Substitutions in a nanobody designed against a DUF4406 domain-containing protein

The target was a DUF4406 domain-containing protein from Bacillota, or possibly one domain of it, with the sequence: MKKLFISCPMKDKSNAEIIETRNTILERVKLATGEDDLELIDSFFQGAPHDATPLWFLGKSLELLSTADIVAFGPDWDKYRGCKMEHECAKKYGFKILLPEDYYPHCCG

The starting binder was a nanobody (VHH) of 115 residues, with the sequence: QVQLVESGGGLVQAGGSLRLSCAASGFISPSSIMAWYRQAPGKEREWVAAIFIGDGRTKYADSVKGRFTISRDNAKNTVYLQMNSLKPEDTAVYYCYVLSERKYWGQGTQVTVSA

Folding the sequences together gives this model.
């Protein structure tokens, strides 16, 4: 079973919207790569300190990213600091990267 | 909504060819992906090929690369799977699939490849 890490802006989204967005990206990535046995890496953090900083969350995200076989970036990822930092890490450490145009060819134009 | 009807299945000897068709009724948006899956007896359904409607990119499972070609006719809202150099291992029910705002499956068409 291969693992997918999704880096996608989640600002001002409800939990239901986050789940729907992630599942949509997963289904499109499966078709774009032919990986039928692709599993989402769960990025929901229970037990985060109530004073957790954005950097704390980025650190936890990078731990999860390190276990991925494929790293996909959501629409508008390049407008958000956290996604850009995750992209730089994935790129520099040689992960397989999919950008939105790799699975949403018309929605990005 | 969208309905998918497959056709073109049948019995063929190994080394032969078949062309499957999937006719879609209803609107297929440019952001959609159309695909073929297959399921052999006693096995799980497996992905075979996909085509991105908006830009025409195609993707194939390793087991069919170089032998199968997915294509489409935009005017007829139809996707094809040209299957060449068929092997007994290709024997399965072949399903058309569309991912758009919803997931749509066809009824399946039987392909049998005899030795």
């Amino acid at each position: 079973m291969k693992k997918l890490f999704i880096s996608c802006p989640m600002k001002d989204k409800s939990n239901a919207e986050i789940i729907e967005t992630r599942n949509t990206i997963l289904e499109r990535v499966k078709l774009a790569t032919g990986e039928d046995d692709l599993e989402l890496i769960d990025s929901f953090f229970q037990g985060a300190p109530h004073d957790a900083t954005p950097l704390w969350f980025l650190g936890k995200s990078l731990e999860l990213l390190s276990t991925a076989d494929i790293v996909a970036f959501g629409p508008d990822w390049d407008k958000y600091r956290g996604c850009k930092m995750e992209h730089e890490c994935a790129k520099k450490y040689g992960f397989k990267i999919l950008l939105p145009e790799d699975y949403y060819p018309h929605c990005c134009g | 909504q969208v309905q998918l009807v497959e056709s073109g299945g049948g019995l063929v000897q190994a080394g032969g060819s078949l062309r499957l068709s999937c006719a879609a009724s209803g609107f297929i948006s440019p952001s959609s992906i159309m695909a073929w899956y297959r399921q052999a007896p006693g096995k799980e359904r497996e992905w075979v090929a996909a085509i991105f409607i908006g830009d025409g990119r195609t993707k194939y499972a390793d087991s069919v690369k170089g032998r199968f070609t997915i294509s489409r006719d935009n005017a007829k809202n139809t996707v094809y799977l040209q299957m060449n150099s068929l092997k007994p291992e290709d024997t399965a029910v072949y399903y058309c699939y569309v991912l758009s705002e919803r997931k749509y499956w066809g009824q399946g068409t039987q392909v049998t490849v005899s030795a």

The site considered here comprised the target's helical residues T24, E27, R28, L31, A32, T33, E101, D102 and Y103, together with its loop residues G34, D36, D37 and Y104 to C107. It thus mixed nonpolar side chains with charged, mostly acidic ones. Numbering is sequential along each chain and follows no antibody scheme, and every substitution was made in the binder.

All structures and changes in binding were computed, not measured. Each design was made from the best one so far, termed the working design, and compared with it. Initially this was the starting nanobody, which could not be placed on the target with confidence.

The first design, P30A+F52T+Y97F, was predicted to bind more weakly. It removed a rigid proline from CDR1, exchanged an aromatic ring in CDR2 for a small polar side chain, and deleted a hydroxyl in CDR3. With no reliable pose before or after, the loss could not be traced to a contact or to any one substitution.

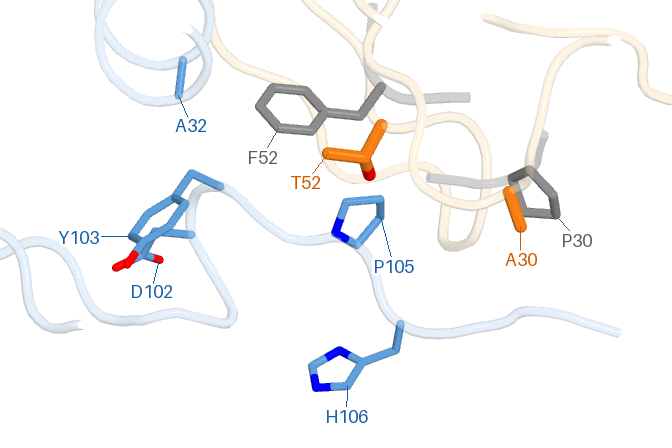
F52T and P30A, with the old side chains in gray, the new ones in orange, and target residues A32, D102, Y103, P105 and H106 in blue. Dashes in these pictures mark polar contacts in a single prediction; some don't hold up in repeat predictions, and the text doesn't count them.

With D55P, predicted affinity fell. Proline took a negative charge out of CDR2 and restricted the backbone of the loop. The binder's placement remained uncertain, leaving it unclear which change mattered.

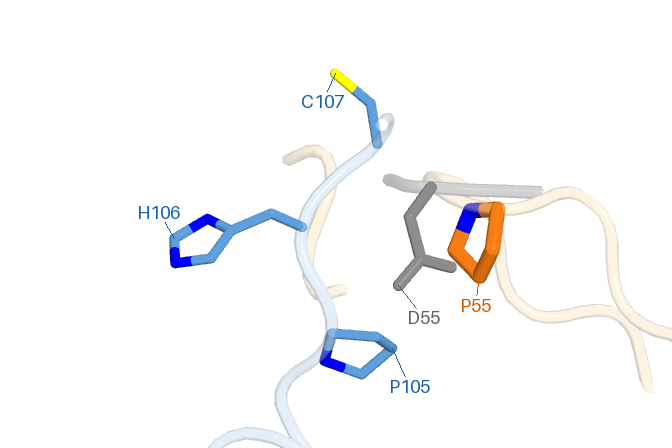
D55P with target residues P105, H106 and C107.

D55Y was predicted to be harmful. Tyrosine removed the same charge without the backbone constraint and offered a broad ring for packing, but no dependable interface emerged to explain the result.

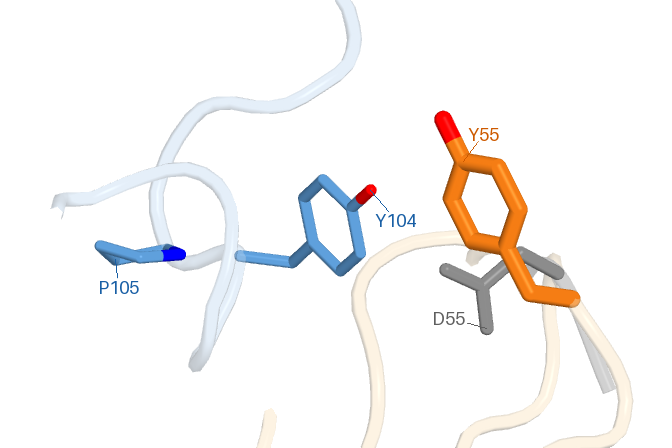
D55Y with target residues Y104 and P105.

The combination F52Y+G54A+D55Y lowered predicted affinity. All three substitutions enlarged CDR2, adding a hydroxyl at position 52, a methyl group at 54 and an aromatic ring at 55. The pose was unresolved, and their effects could not be separated.

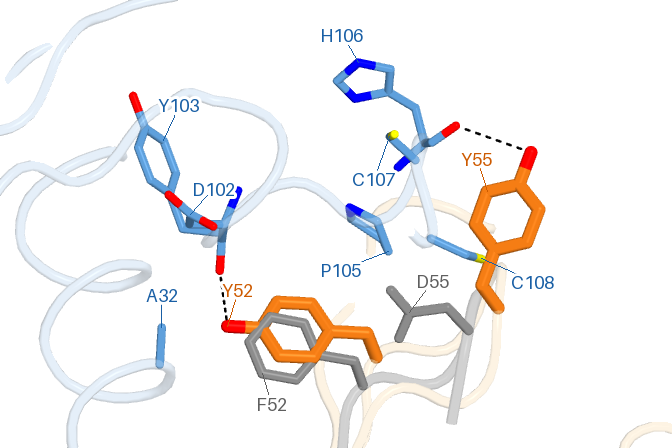
F52Y and D55Y with target residues A32, D102, Y103, P105, H106, C107 and C108.

I33P+A50I+L99I was predicted to weaken binding. This design put a proline in CDR1, added nonpolar bulk at the start of CDR2 and moved a side-chain branch closer to the backbone in CDR3. It yielded no trustworthy contacts to interpret.

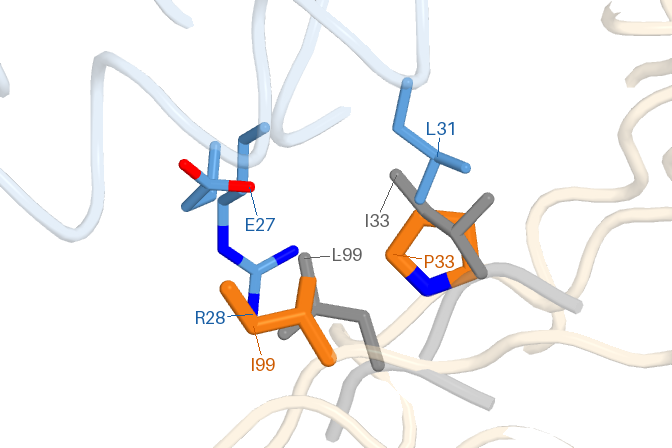
L99I and I33P with target residues E27, R28 and L31.

For S31G+A35Y+D55N, the prediction was weaker binding. CDR1 gained a flexible glycine and a much larger residue at position 35, while asparagine neutralized position 55 in CDR2 with little change in shape. How these residues met the target could not be established.

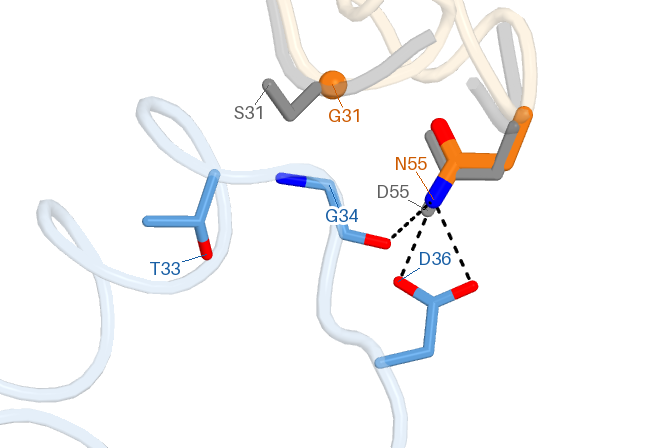
S31G and D55N with target residues T33, G34 and D36, the old binder being superimposed on the new pose.

D55R reduced predicted affinity. Reversing this CDR2 charge might have been expected to suit an acidic site, but a salt bridge requires a well-positioned partner, and the uncertain pose identified none.

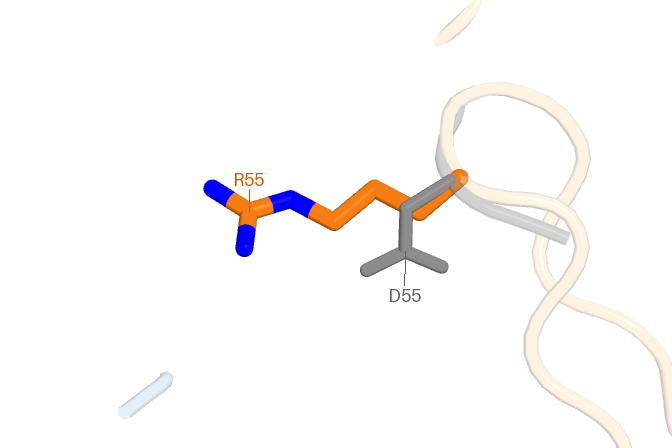
D55R with the old binder superimposed on the new pose and no target residue near enough to be drawn.

The design carrying I53L+G54S+R57I was predicted to bind more weakly. Within CDR2, it reshaped a nonpolar side chain, replaced a glycine with serine and traded a positively charged hydrogen-bond donor for a hydrocarbon group. Its orientation on the target was too doubtful to suggest a cause.

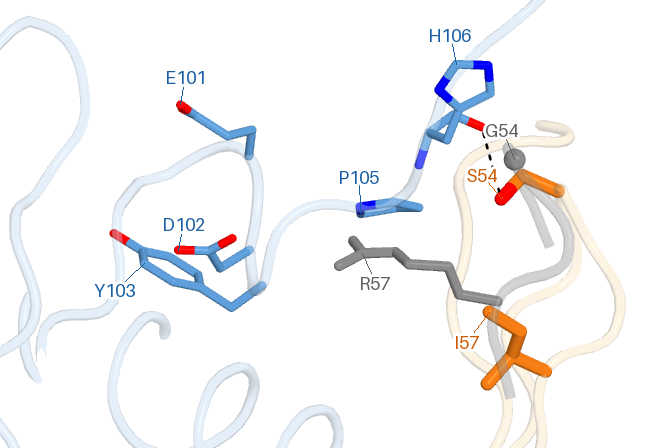
R57I and G54S with target residues E101, D102, Y103, P105 and H106.

After F52A+G54A+Y97W, predicted affinity dropped. CDR2 lost an aromatic ring and some backbone freedom, while CDR3 received a larger ring system in place of a phenol. No credible interface was available to account for the drop.

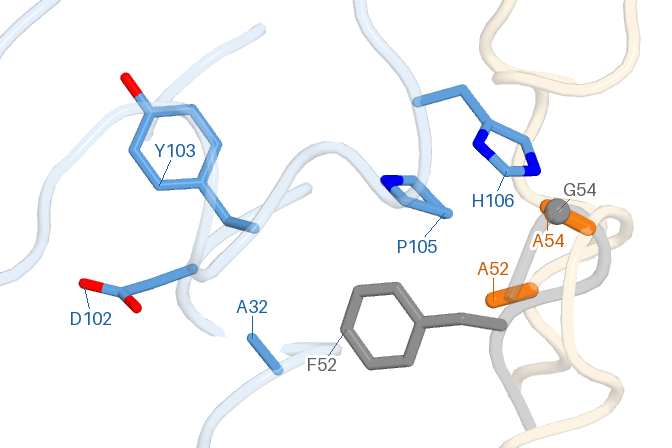
F52A and G54A with target residues A32, D102, Y103, P105 and H106.

L99G was predicted to be harmful. Glycine removed the whole nonpolar side chain from this CDR3 position. Lost packing surface or a looser loop could have been responsible, although neither could be checked without a settled pose.

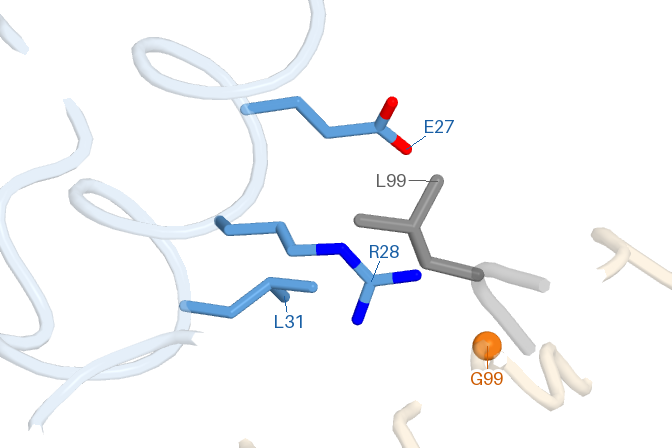
L99G with target residues E27, R28 and L31.

On its own, I33P lowered predicted affinity. This CDR1 proline was therefore unfavorable even without A50I and L99I, which had accompanied it earlier. It may have distorted the backbone or removed useful nonpolar bulk, but there were no reliable contacts to distinguish the two.

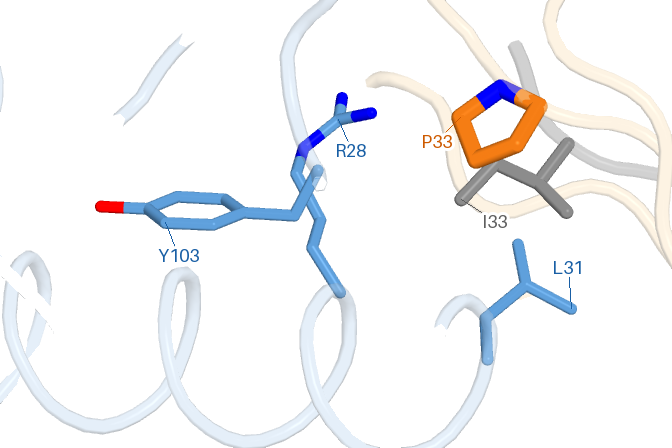
I33P with target residues R28, L31 and Y103.

G54Y gave a design predicted to bind more weakly. Glycine can adopt turn conformations that are difficult for other residues, so tyrosine may have strained CDR2. This was only a conjecture, as the binding mode remained undefined.

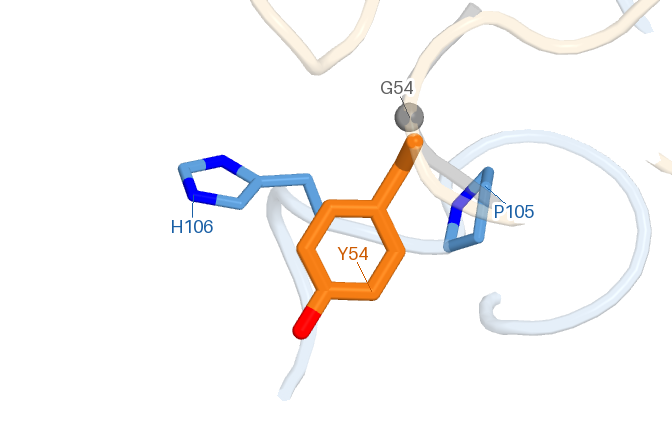
G54Y with target residues P105 and H106.

With I33L+G54R+D55F, predicted affinity fell. A conservative exchange in CDR1 came with two substitutions that made CDR2 bulkier and more positive. The modelled complex was too uncertain to explain the outcome, and the starting nanobody remained the working design.

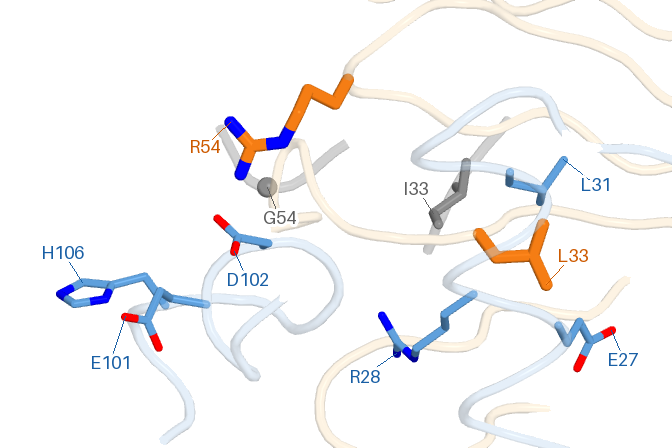
I33L and G54R with target residues E27, R28, L31, E101, D102 and H106.

With F52L, predicted affinity rose, and this became the working design. Where the parent had lacked a reliable pose, the binder now had a defined one, in which L52 of CDR2 rested against the target's A32 and P105. Leucine was chemically suited to these partners, since an alanine methyl group and a proline ring both offer nonpolar surface.

The contacts did not reveal why leucine did better than phenylalanine, which is also nonpolar, in this background. Threonine, tyrosine and alanine had been tried at position 52 only alongside other substitutions, so they established no rule about size.

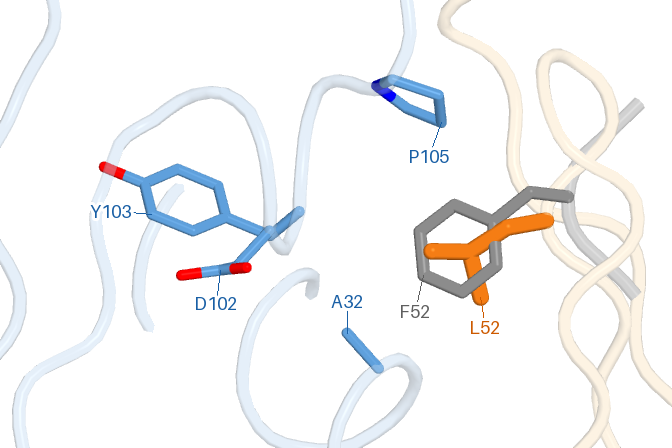
F52L with target residues A32, D102, Y103 and P105.

Y97H was predicted to bind far more weakly than the working design. In CDR3, Y97 had formed a hydrogen bond to the target's E27, and with histidine in its place the binder could no longer be positioned reliably. Histidine can also donate a hydrogen bond, but it is shorter and may not have reached the carboxylate that the tyrosine hydroxyl had engaged.

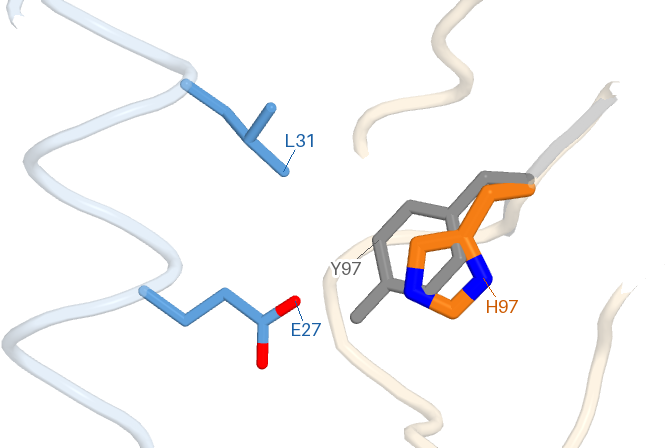
Y97H superimposed on the earlier design's pose, with target residues E27 and L31.

Y97R caused a large fall in predicted affinity. Arginine could in principle have replaced the hydrogen bond to the target's E27 with a salt bridge, yet the defined pose was lost. Together with the histidine result, this suggested that the position depended on the shape of tyrosine and the placement of its hydroxyl, for which a complementary charge did not compensate. The earlier design containing Y97F was compatible with this reading but did not test it separately. Y97 was retained.

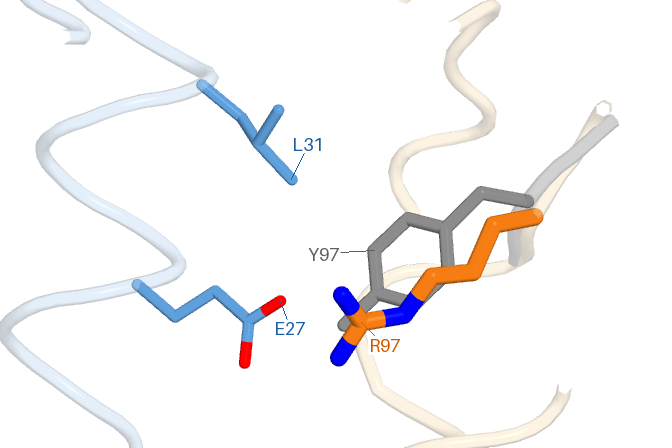
Y97R superimposed on the earlier design's pose, with target residues E27 and L31.

S100G was predicted to be helpful and joined F52L in the working design. Serine at this CDR3 position had made only glancing contact with the target's R28, and glycine did the same, so the contacts did not explain the gain. One possibility was that the more flexible glycine let the loop settle more easily against the target helix.

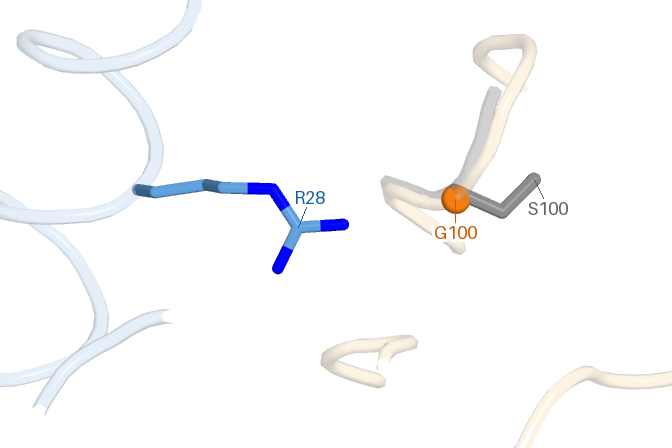
S100G with target residue R28.

L99K was predicted to be strongly harmful and was not kept. L99 in CDR3 had lain against E27, R28 and L31 on the target helix, whereas the lysine design had no dependable placement. Although two of those partners are charged, glutamate and arginine have hydrocarbon stems that can form a nonpolar patch with a neighboring leucine. Lysine probably brought a charge into a spot better suited to packing, and repulsion from R28 may have offset any attraction to E27.

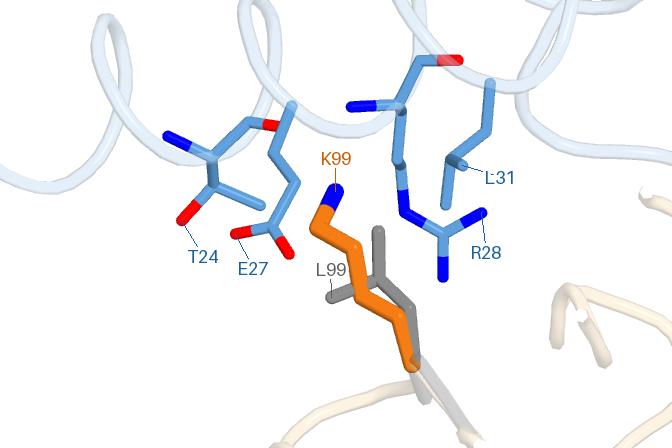
L99K superimposed on the earlier design's pose, with target residues T24, E27, R28 and L31.

S31E+L52F+L99F was predicted to bind more tightly and became the working design. In CDR1, E31 preserved the backbone hydrogen bond that serine had made to the target's R28 and added packing against that residue. The charges were complementary, but no salt bridge was identified. In CDR2, the restored F52 kept leucine's contacts with the target's A32 and P105 and extended to its D102, Y103 and Y104. In CDR3, F99 still covered the target's E27, R28 and L31 and now also reached T24, one turn along the helix. Both rings thus spanned more of the surface than the leucines they replaced.

The interface also shifted elsewhere. The binder's framework residue W47 exchanged its packing against the target's L31 for a hydrogen bond to that residue's backbone, and its own backbone formed a hydrogen bond to the target's D36. The binder's D55 came to rest against the target's P105, while the binder's P30 and A50 lost contact with the target's H106 and L31, respectively. Broader aromatic packing was a plausible source of the gain, but no single substitution could be credited. In particular, phenylalanine at position 52 may have become favorable in this background, or its cost may have been outweighed by the other substitutions.

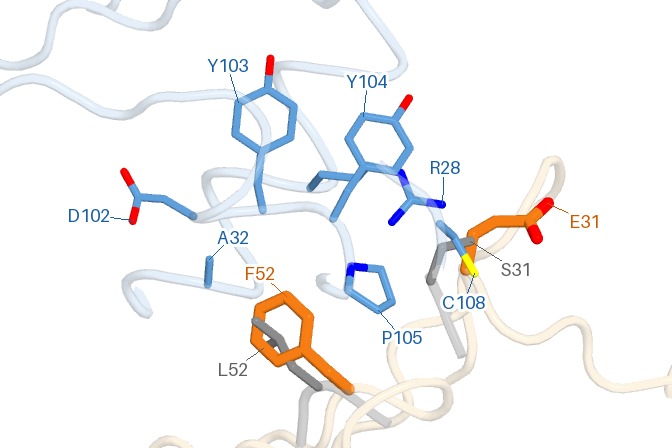
L52F and S31E with target residues R28, A32, D102, Y103, Y104, P105 and C108.

This last design was the best overall, with a confidently modelled interface and a predicted affinity far above that of the starting nanobody. Because position 52 had returned to phenylalanine, it differed from the start only by S31E+L99F+S100G. Its sequence was: QVQLVESGGGLVQAGGSLRLSCAASGFISPESIMAWYRQAPGKEREWVAAIFIGDGRTKYADSVKGRFTISRDNAKNTVYLQMNSLKPEDTAVYYCYVFGERKYWGQGTQVTVSA

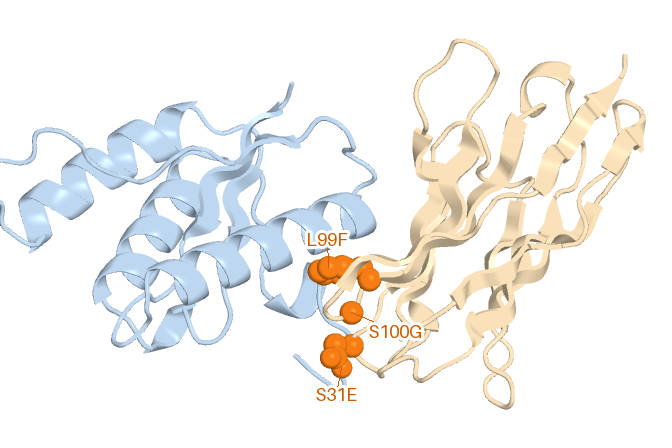
The whole final complex, with the target in pale blue, the binder in pale orange and the side chains that differ from the start as orange spheres.

Taken together, the predictions favored a binder that covered the target helix from T24 to L31 with nonpolar side chains while satisfying its charged groups. Binder position 99 was best served by a large nonpolar residue, leucine or phenylalanine, and position 97 by tyrosine, which in the final complex both hydrogen-bonded to the target's E27 and lay against its L31. The binder's I33 and Y37 also packed around that leucine, and its K103 formed a salt bridge with E27. Glycine was preferred to serine at binder position 100, and the backbones of G100 and E31 both hydrogen-bonded to the target's R28.

At the second patch, formed by the target's A32 and E101 to H106, the predictions favored leucine or phenylalanine at binder position 52, depending on the accompanying substitutions. Polar CDR2 residues engaged the target's backbone there, D55 at H106 and R57 at E101 and Y104, while the binder's W47 reached the target's L31, G34 and D36. The binder's E44 lay close to the like-charged D37 of the target, a possible liability that was not tested.

The predictions argued most strongly against histidine or arginine at binder position 97 and lysine at 99. They also disfavored glycine at 99, proline at 33, tyrosine at 54, and proline, tyrosine or arginine at 55, although these comparisons lacked reliable poses and offered less secure guidance.